Engineer: The target is a bacterial DUF4160 domain-containing protein: MTTKERFRDKYRLELRERDHGPAHVHLVGGEIDVIIYLDSLLSEGTWPKGLRQEVLNWIEQHRTQLMEDWKQWHP

The starting binder is an antibody Fv: VH: QVQLVQSGAEVKKPGASVKVSCKASGYTLKFQFIEWVRQAPRQGLEWMGEILLVLGITRLNQKFKDRVTMTRDTSTSTVYMELSSLRSEDTAVYYCARLYGNHQLEYWGQGTLVTVSS VL: DIVMTQTPLSLSVTPGQPASISCRSSQSLLLSPDDQVLYWYLHKPGQPPQLLIYEASNRASGVPDRFSGSGSGTDFTLKISRVEAEDVGVYYCMQGYQPLITFGGGTKVEIK

A model of the two together, with the target as the first chain:
Amino acid sequence: MTTKERFRDKYRLELRERDHGPAHVHLVGGEIDVIIYLDSLLSEGTWPKGLRQEVLNWIEQHRTQLMEDWKQWHP
Amino acid sequence: QVQLVQSGAEVKKPGASVKVSCKASGYTLKFQFIEWVRQAPRQGLEWMGEILLVLGITRLNQKFKDRVTMTRDTSTSTVYMELSSLRSEDTAVYYCARLYGNHQLEYWGQGTLVTVSS
Amino acid sequence: DIVMTQTPLSLSVTPGQPASISCRSSQSLLLSPDDQVLYWYLHKPGQPPQLLIYEASNRASGVPDRFSGSGSGTDFTLKISRVEAEDVGVYYCMQGYQPLITFGGGTKVEIK
């Protein structure tokens, strides 16, 4: 797995090389694990308070690079 | 102040379609998720699906997948839910609601009564 | 899908008396120690549903303190310490844990 960004010093946005299915990243920290799909921005799991808009905005701004990184590991 | 304003009541015959609108106003989020929930007479609340306003991407309850289309107009902050092949059991009040925080529906539209009668 | 089971189906309550409503989920709704994706709504006649309780135990803004939520995992309770005429309606629990939102079957509260 590769950390792409950090939020509030305790949450990591990760791209996991062994994951399957539609392209996605994980927002993780403590017991939080939110799956965010890169194409749709739909998510699964419970968001940390106050972070959804900020994290989705970051993903949108970096979507092209995130998709390229995903494709590198999931040809 | 967040407000969700829905289109007016409709009477339809079996086999027809209905399209309900929901206009969001007030404080807006860049990534607004609008949920659709219905309540048939003497029945509970039933989630139908959601739409992300900015992208138009939807997630639908499989029960309705073949009969529901959700669309949006970003210029007016309006979402639409269209239910086709109407049956008498589709008689219900249809609500839109905005997702807020951790999967909660804090802001609701006023509801749209759809009556399906032969 | 997560099945939400509410009991009772209806309550007839003398004004000023307490009411208690149970909600059971088919799976645990605990995502973290302080984060449960269980919500309570009141649907009054002629109005849209109103959020009462979020994350199992937190009152939404403007909700009187006679409403309280409790429970954990699969078993949840909504209590009204003293029922008033304005509390008439149908109460629903809702889970938001899965991509598919599901509601309980509802509990109708009436004044007798």
């Amino acid at each position: 797995m590769t950390t792409k960004e950090r939020f509030r010093d305790k949450y990591r946005l990760e791209l996991r090389e062994r994951d399957h299915g539609p392209a996605h990243v994980h927002l993780v920290g403590g017991e939080i694990d939110v799956i965010i799909y890169l194409d749709s921005l739909l998510s699964e799991g419970t968001w940390p308070k106050g972070l959804r808009q900020e994290v989705l905005n970051w993903i949108e701004q970096h979507r092209t690079q995130l998709m390229e990184d995903w494709k590198q590991w999931h040809p | 102040q967040v407000q969700l304003v829905q289109s007016g009541a409709e009477v339809k015959k079996p086999g027809a379609s209905v399209k309900v609108s929901c206009k969001a106003s007030g404080y807006t989020l860049k990534f607004q998720f609008i949920e659709w929930v219905r309540q048939a007479p003497r029945q509970g609340l039933e989630w139908m699906g959601e739409i992300l306003l900015v992208l138009g991407i939807t997630r639908l309850n499989q029960k309705f997948k073949d009969r529901v289309t959700m669309t949006r107009d970003t210029s007016t902050s309006t979402v639409y839910m269209e239910l086709s092949s109407l049956r008498s059991e589709d008689t219900a009040v249809y609500y839109c609601a905005r997702l807020y925080g951790n999967h909660q529906l804090e802001y609701w539209g006023q509801g749209t009564l759809v009556t399906v009668s032969s | 899908d997560i099945v939400m089971t509410q009991t009772p189906l209806s309550l007839s309550v003398t004004p000023g008396q307490p009411a208690s409503i149970s909600c059971r989920s088919s799976q645990s709704l605990l995502l973290s120690p302080d984060d449960q994706v269980l919500y309570w709504y009141l649907h009054k006649p002629g109005q849209p549903p109103q959020l009462l309780i979020y994350e199992a135990s937190n009152r939404a803004s403007g909700v009187p303190d006679r409403f309280s939520g409790s429970g954990s995992g699969t078993d949840f309770t909504l209590k009204i310490s003293r029922v008033e005429a304005e509390d008439v309606g149908v109460y629903y629990c809702m889970q938001g844990y899965q991509p598919l939102i599901t509601f309980g079957g509802g509990t109708k509260v009436e004044i007798k």

Where do they meet?

Analyst: The heavy chain (HC) covers the target's strand around Leu41 and its helix from Gln53 to Glu60. Both HC and the light chain (LC) reach the intervening loop around Thr46. Binder residues carry HC or LC, target residues go unprefixed, and numbering is sequential along each chain. All structures and binding outcomes here are computed, and none is measured.

Engineer: HC Ile57 rests against Ser40 and Leu42, while LC Ser32 grazes Glu31. What is the predicted impact of HC I57L/LC S32N?

Analyst: Predicted binding strength decreases, so the start remains the working design. The candidate has no reliable pose to explain why, and either edit could be responsible.

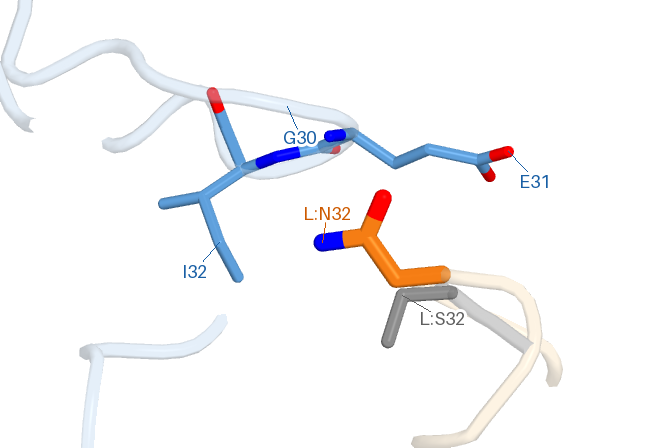
LC S32N overlaid on the earlier pose near Gly30, Glu31 and Ile32, with the old side chain gray, the new one orange and target residues blue. Throughout, dashed lines are the polar contacts of just the one model drawn; the description keeps to bonds found in a majority of the models.

Engineer: LC Val37 touches Thr46. Would LC V37L be a stronger or weaker candidate in the predictions?

Analyst: Neither; it seems equivalent, and valine stays. Leucine also meets Thr46, so its extra carbon apparently adds little.

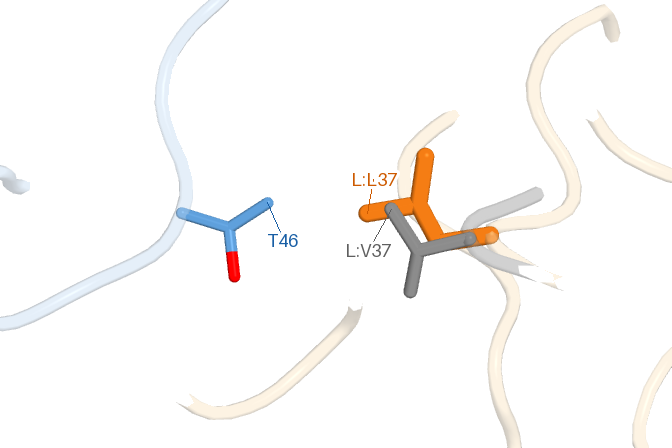
LC V37L beside Thr46, with the old binder overlaid on the new pose.

Engineer: HC Leu29 contacts Gln53. HC Lys30 has a backbone hydrogen bond with Gln53, a hydrogen bond to Asn57 and a salt bridge with Glu60. What's the modelled outcome of HC L29S/K30I?

Analyst: A reduction, so both originals stay. No dependable pose emerges. Isoleucine cannot replace lysine's polar side-chain interactions, which may matter, but the two edits' effects aren't separated.

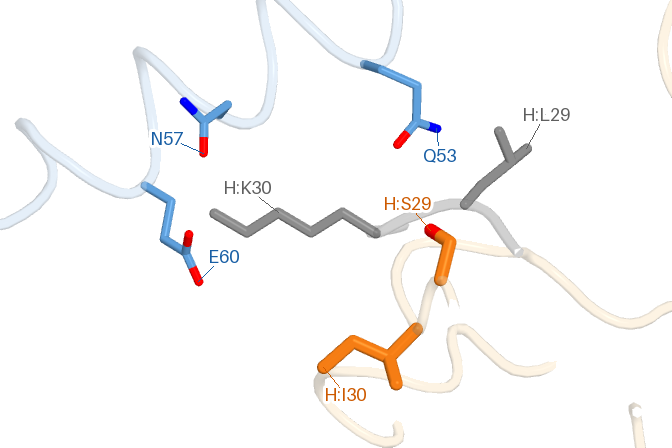
HC L29S/K30I overlaid on the earlier pose near Gln53, Asn57 and Glu60.

Engineer: LC Leu31, in CDR-L1, lies against Thr46. Would LC L31V be expected to bind more weakly than the working design, or more strongly?

Analyst: More strongly, most likely, and the edit is carried forward. Valine still touches Thr46. Its shorter side chain may fit more comfortably, though the contacts don't explain the gain.

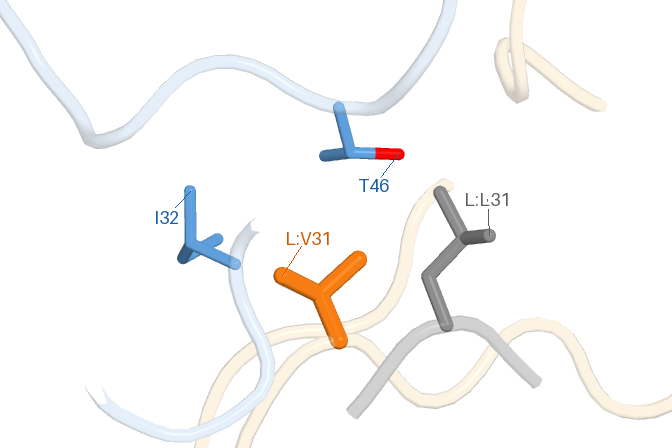
LC L31V near Ile32 and Thr46.

Engineer: HC Phe31 nestles against Leu41, Gln53, Leu56, Asn57 and Glu60, with a backbone hydrogen bond to Gln53. Is HC F31H predicted to bind worse than the working design?

Analyst: Yes, far worse, so phenylalanine stays. Histidine yields no trustworthy pose. Its smaller, more polar ring probably suits the two target leucines poorly.

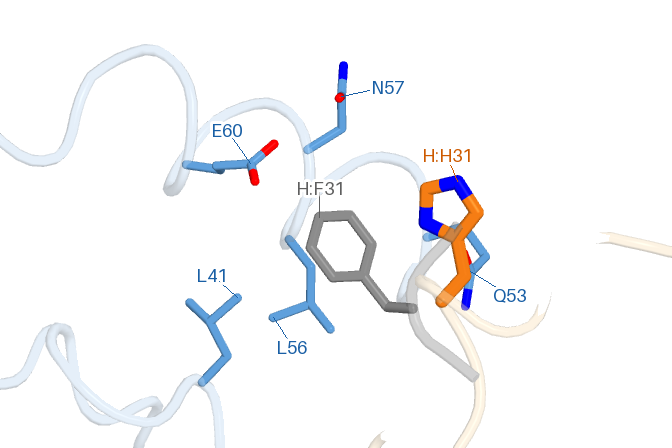
HC F31H overlaid on the earlier pose among Leu41, Gln53, Leu56, Asn57 and Glu60.

Engineer: LC Ser32 only brushes Glu31. Assess whether LC S32K damages predicted binding.

Analyst: It doesn't; computed binding is stable, and serine is retained. Lysine lies against Glu31 without a salt bridge, perhaps why the opposite charges bring no benefit.

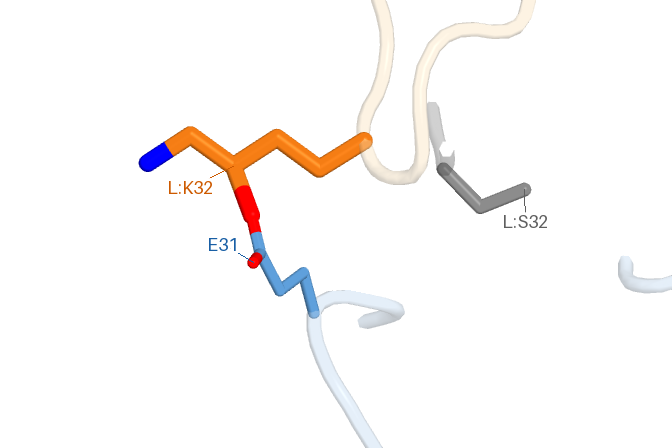
LC S32K beside Glu31.

Engineer: HC Lys30 bonds with Gln53 and Asn57 and pairs with Glu60. Identify the expected impact of HC K30Y.

Analyst: Predicted binding strength decreases, so lysine stays. The pose changes, with tyrosine making a backbone hydrogen bond to Asn57 and leaning on Glu60. Losing the charge pair is a likely cost.

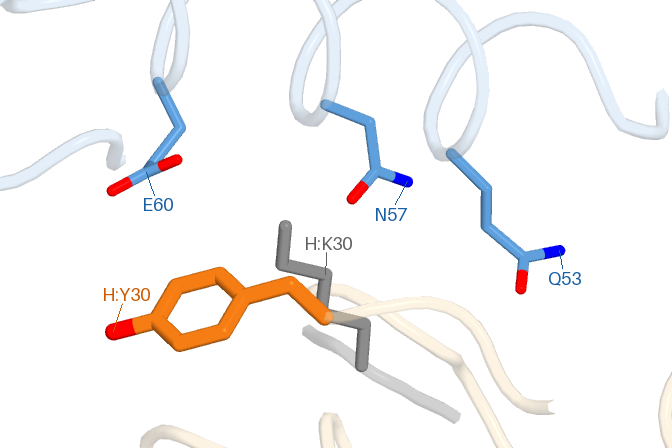
HC K30Y with Gln53, Asn57 and Glu60.

Engineer: LC Ser32 skims Glu31, and LC Glu55 forms a salt bridge with Lys49. Would LC S32R/E55W be a stronger or weaker candidate as modelled?

Analyst: Weaker, it seems, and it is set aside. Arginine contacts Glu31, and tryptophan lies against Lys49. The lost salt bridge is a plausible cause, though neither edit is isolated.

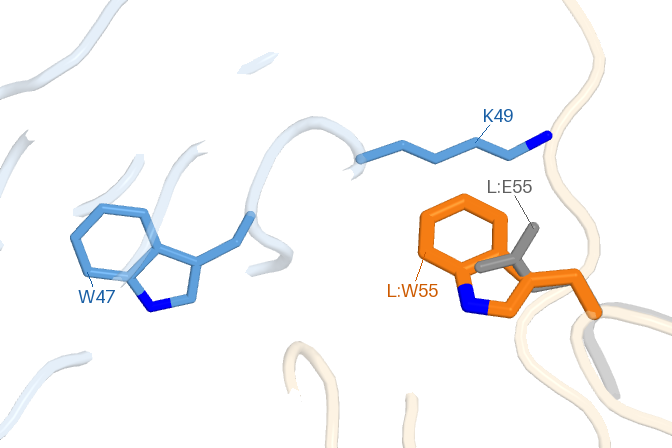
LC E55W near Trp47 and Lys49.

Engineer: LC Leu30 has no consistent target contact. What's the computed outcome of LC L30Q?

Analyst: No meaningful shift, so leucine remains. Glutamine doesn't engage the target either, which probably explains the indifference.

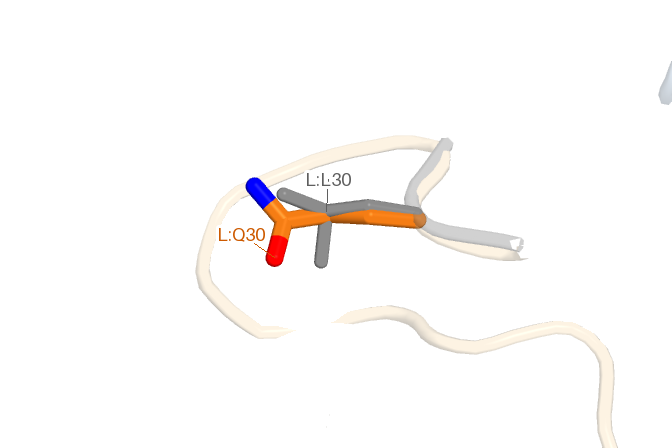
LC L30Q, with no target residue close enough to draw.

Engineer: HC Asn102, in CDR-H3, touches Thr46 and Trp47 and hydrogen-bonds to the Trp47 backbone. Would HC N102L be predicted to bind more weakly than the working design, or more strongly?

Analyst: More weakly, most likely, so asparagine stays. The pose is uncertain, but leucine is similar in size and has no side-chain amide, suggesting that hydrogen bonding matters here.

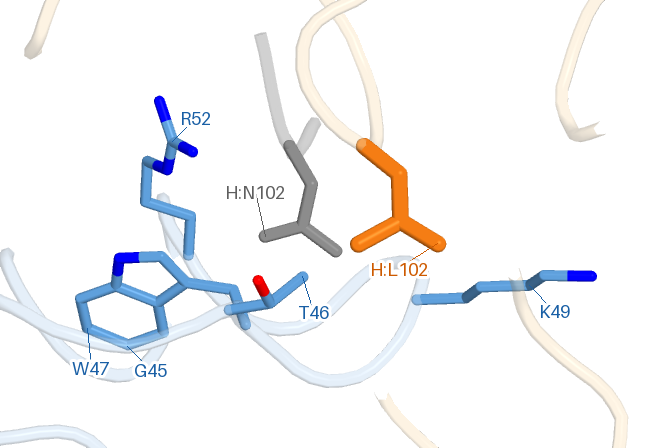
HC N102L near Gly45, Thr46, Trp47, Lys49 and Arg52.

Engineer: HC Phe31 spans Leu41 and the helix around Leu56. Is HC F31L expected to bind worse than the working design?

Analyst: Yes, far worse, and it is dropped. No reliable pose appears. Since neither leucine nor histidine substitutes, the site seems to need both a broad ring and hydrophobicity.

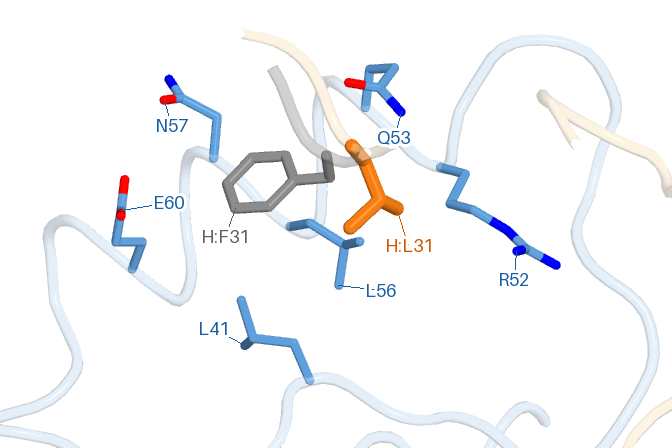
HC F31L overlaid on the earlier pose among Leu41, Arg52, Gln53, Leu56, Asn57 and Glu60.

Engineer: HC Gly101, in CDR-H3, scarcely reaches Arg52. Assess whether HC G101D damages modelled binding.

Analyst: It doesn't; predicted binding improves, and the edit joins the working design. Aspartate settles against Gly50 and Arg52, where its negative charge may suit the arginine. Nearby, HC Asn102 loses its Trp47 contacts, and HC His103 takes over the hydrogen bond to that backbone.

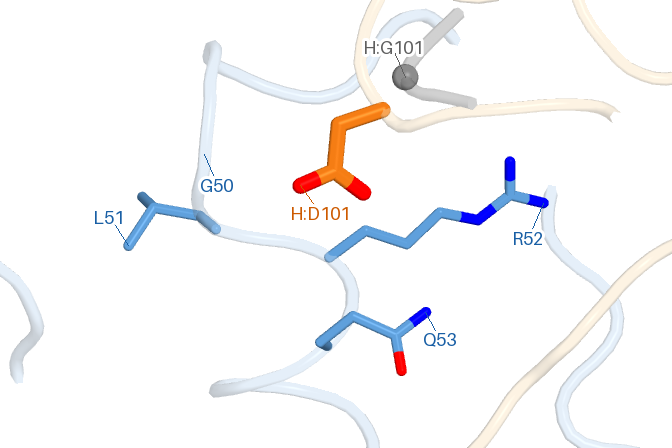
HC G101D near Gly50, Leu51, Arg52 and Gln53.

Engineer: LC Val37 meets Thr46, and LC Pro99 meets Glu44. Identify the computed impact of LC V37A/P99Y.

Analyst: Predicted binding strength is essentially unaffected, and neither edit is kept. Both positions lose steady contact, but LC Tyr97 gains a backbone hydrogen bond with Thr46, which may compensate.

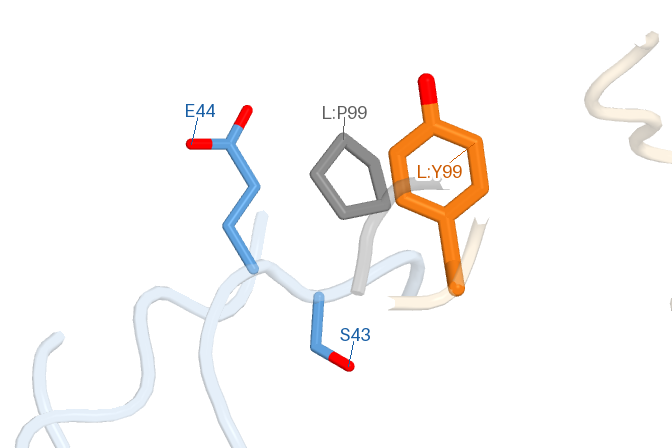
LC P99Y near Ser43 and Glu44.

Engineer: HC Asp101 sits against Gly50 and Arg52. Would HC D101I be a stronger or weaker candidate in the predictions?

Analyst: Weaker, it seems, so aspartate stays. Isoleucine only grazes Gly50 and Gln53. A branched hydrocarbon probably matches this polar spot poorly.

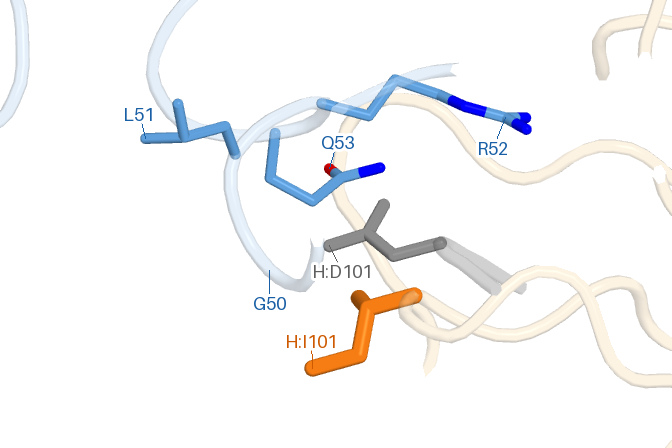
HC D101I near Gly50, Leu51, Arg52 and Gln53.

Engineer: LC Val37 rests on Thr46. What's the predicted outcome of LC V37Q?

Analyst: No meaningful shift, so valine remains. Glutamine hardly reaches Thr46, and HC His103 loses its Thr46 contact and Trp47 hydrogen bond. A new backbone hydrogen bond between LC Tyr97 and Thr46 may offset that.

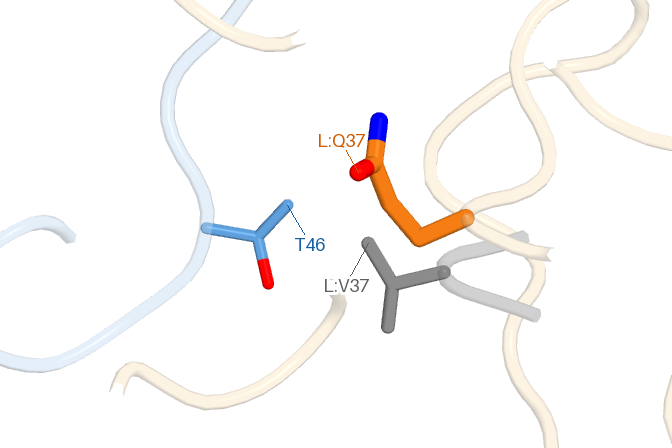
LC V37Q beside Thr46.

Engineer: HC Ile57, in CDR-H2, contacts Ser40 and Leu42, while LC Asp35 has a salt bridge with Lys49. Would HC I57S/LC D35L be expected to bind more weakly than the working design, or more strongly?

Analyst: Far more strongly, most likely, and both edits are kept. Serine retains both contacts and adds a hydrogen bond to the Ser40 backbone. Leucine trades the salt bridge for packing against Thr46. HC Asn102 regains its Trp47 hydrogen bond and its contacts with Thr46 and Trp47, while HC His103 releases both residues and HC Asp101 stops packing against Gly50. The new hydroxyl and the added nonpolar surface could each help, but neither can be credited alone.

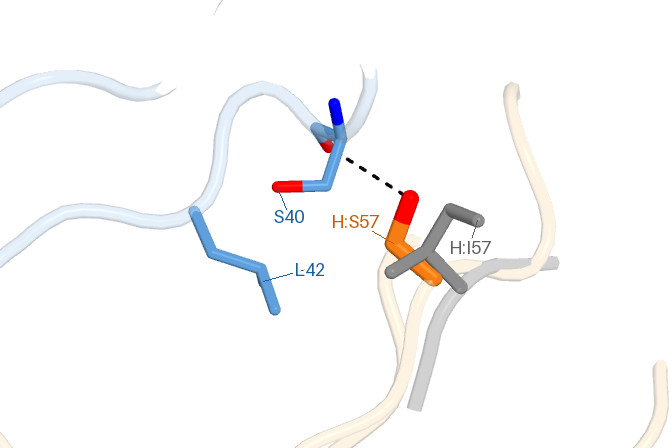
HC I57S with Ser40 and Leu42.

Engineer: Which design comes out best overall?

Analyst: The one carrying HC I57S/G101D and LC L31V/D35L, which has a confidently modelled interface and is predicted to bind far better than the start: VH: QVQLVQSGAEVKKPGASVKVSCKASGYTLKFQFIEWVRQAPRQGLEWMGEILLVLGSTRLNQKFKDRVTMTRDTSTSTVYMELSSLRSEDTAVYYCARLYDNHQLEYWGQGTLVTVSS VL: DIVMTQTPLSLSVTPGQPASISCRSSQSLLVSPDLQVLYWYLHKPGQPPQLLIYEASNRASGVPDRFSGSGSGTDFTLKISRVEAEDVGVYYCMQGYQPLITFGGGTKVEIK

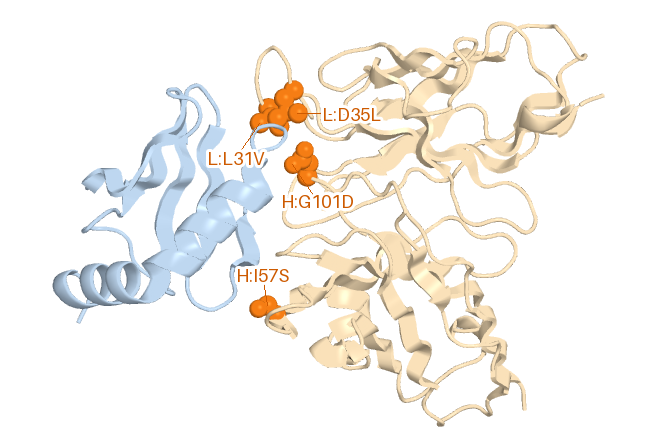
The whole final complex, with the target pale blue, the binder pale orange and side chains that differ from the start as orange spheres.

Engineer: What does this target want from a binder?

Analyst: At the helix, the predictions favor a hydrophobic aromatic ring, HC Phe31, reaching across to Leu41, and a positive charge, HC Lys30, facing Glu60. Along the loops they favor short polar side chains that bond to the target's backbone. In the final design, HC Asp101 bonds to Gly50, HC Asn102 to Trp47 and HC Ser57 to Ser40. Around Thr46 they favor the aliphatic LC Val31 and LC Leu35, though LC Leu35 and HC Ser57 are supported only as a pair. Keeping acidic LC Glu55 opposite Lys49 also looks prudent.

Above all, the predictions argue against histidine or leucine in place of HC Phe31. They also disfavor removing the charge of HC Lys30 or putting bulky hydrocarbons at HC positions 101 and 102. LC positions 30 and 37 tolerate the substitutions tried, with no predicted gain.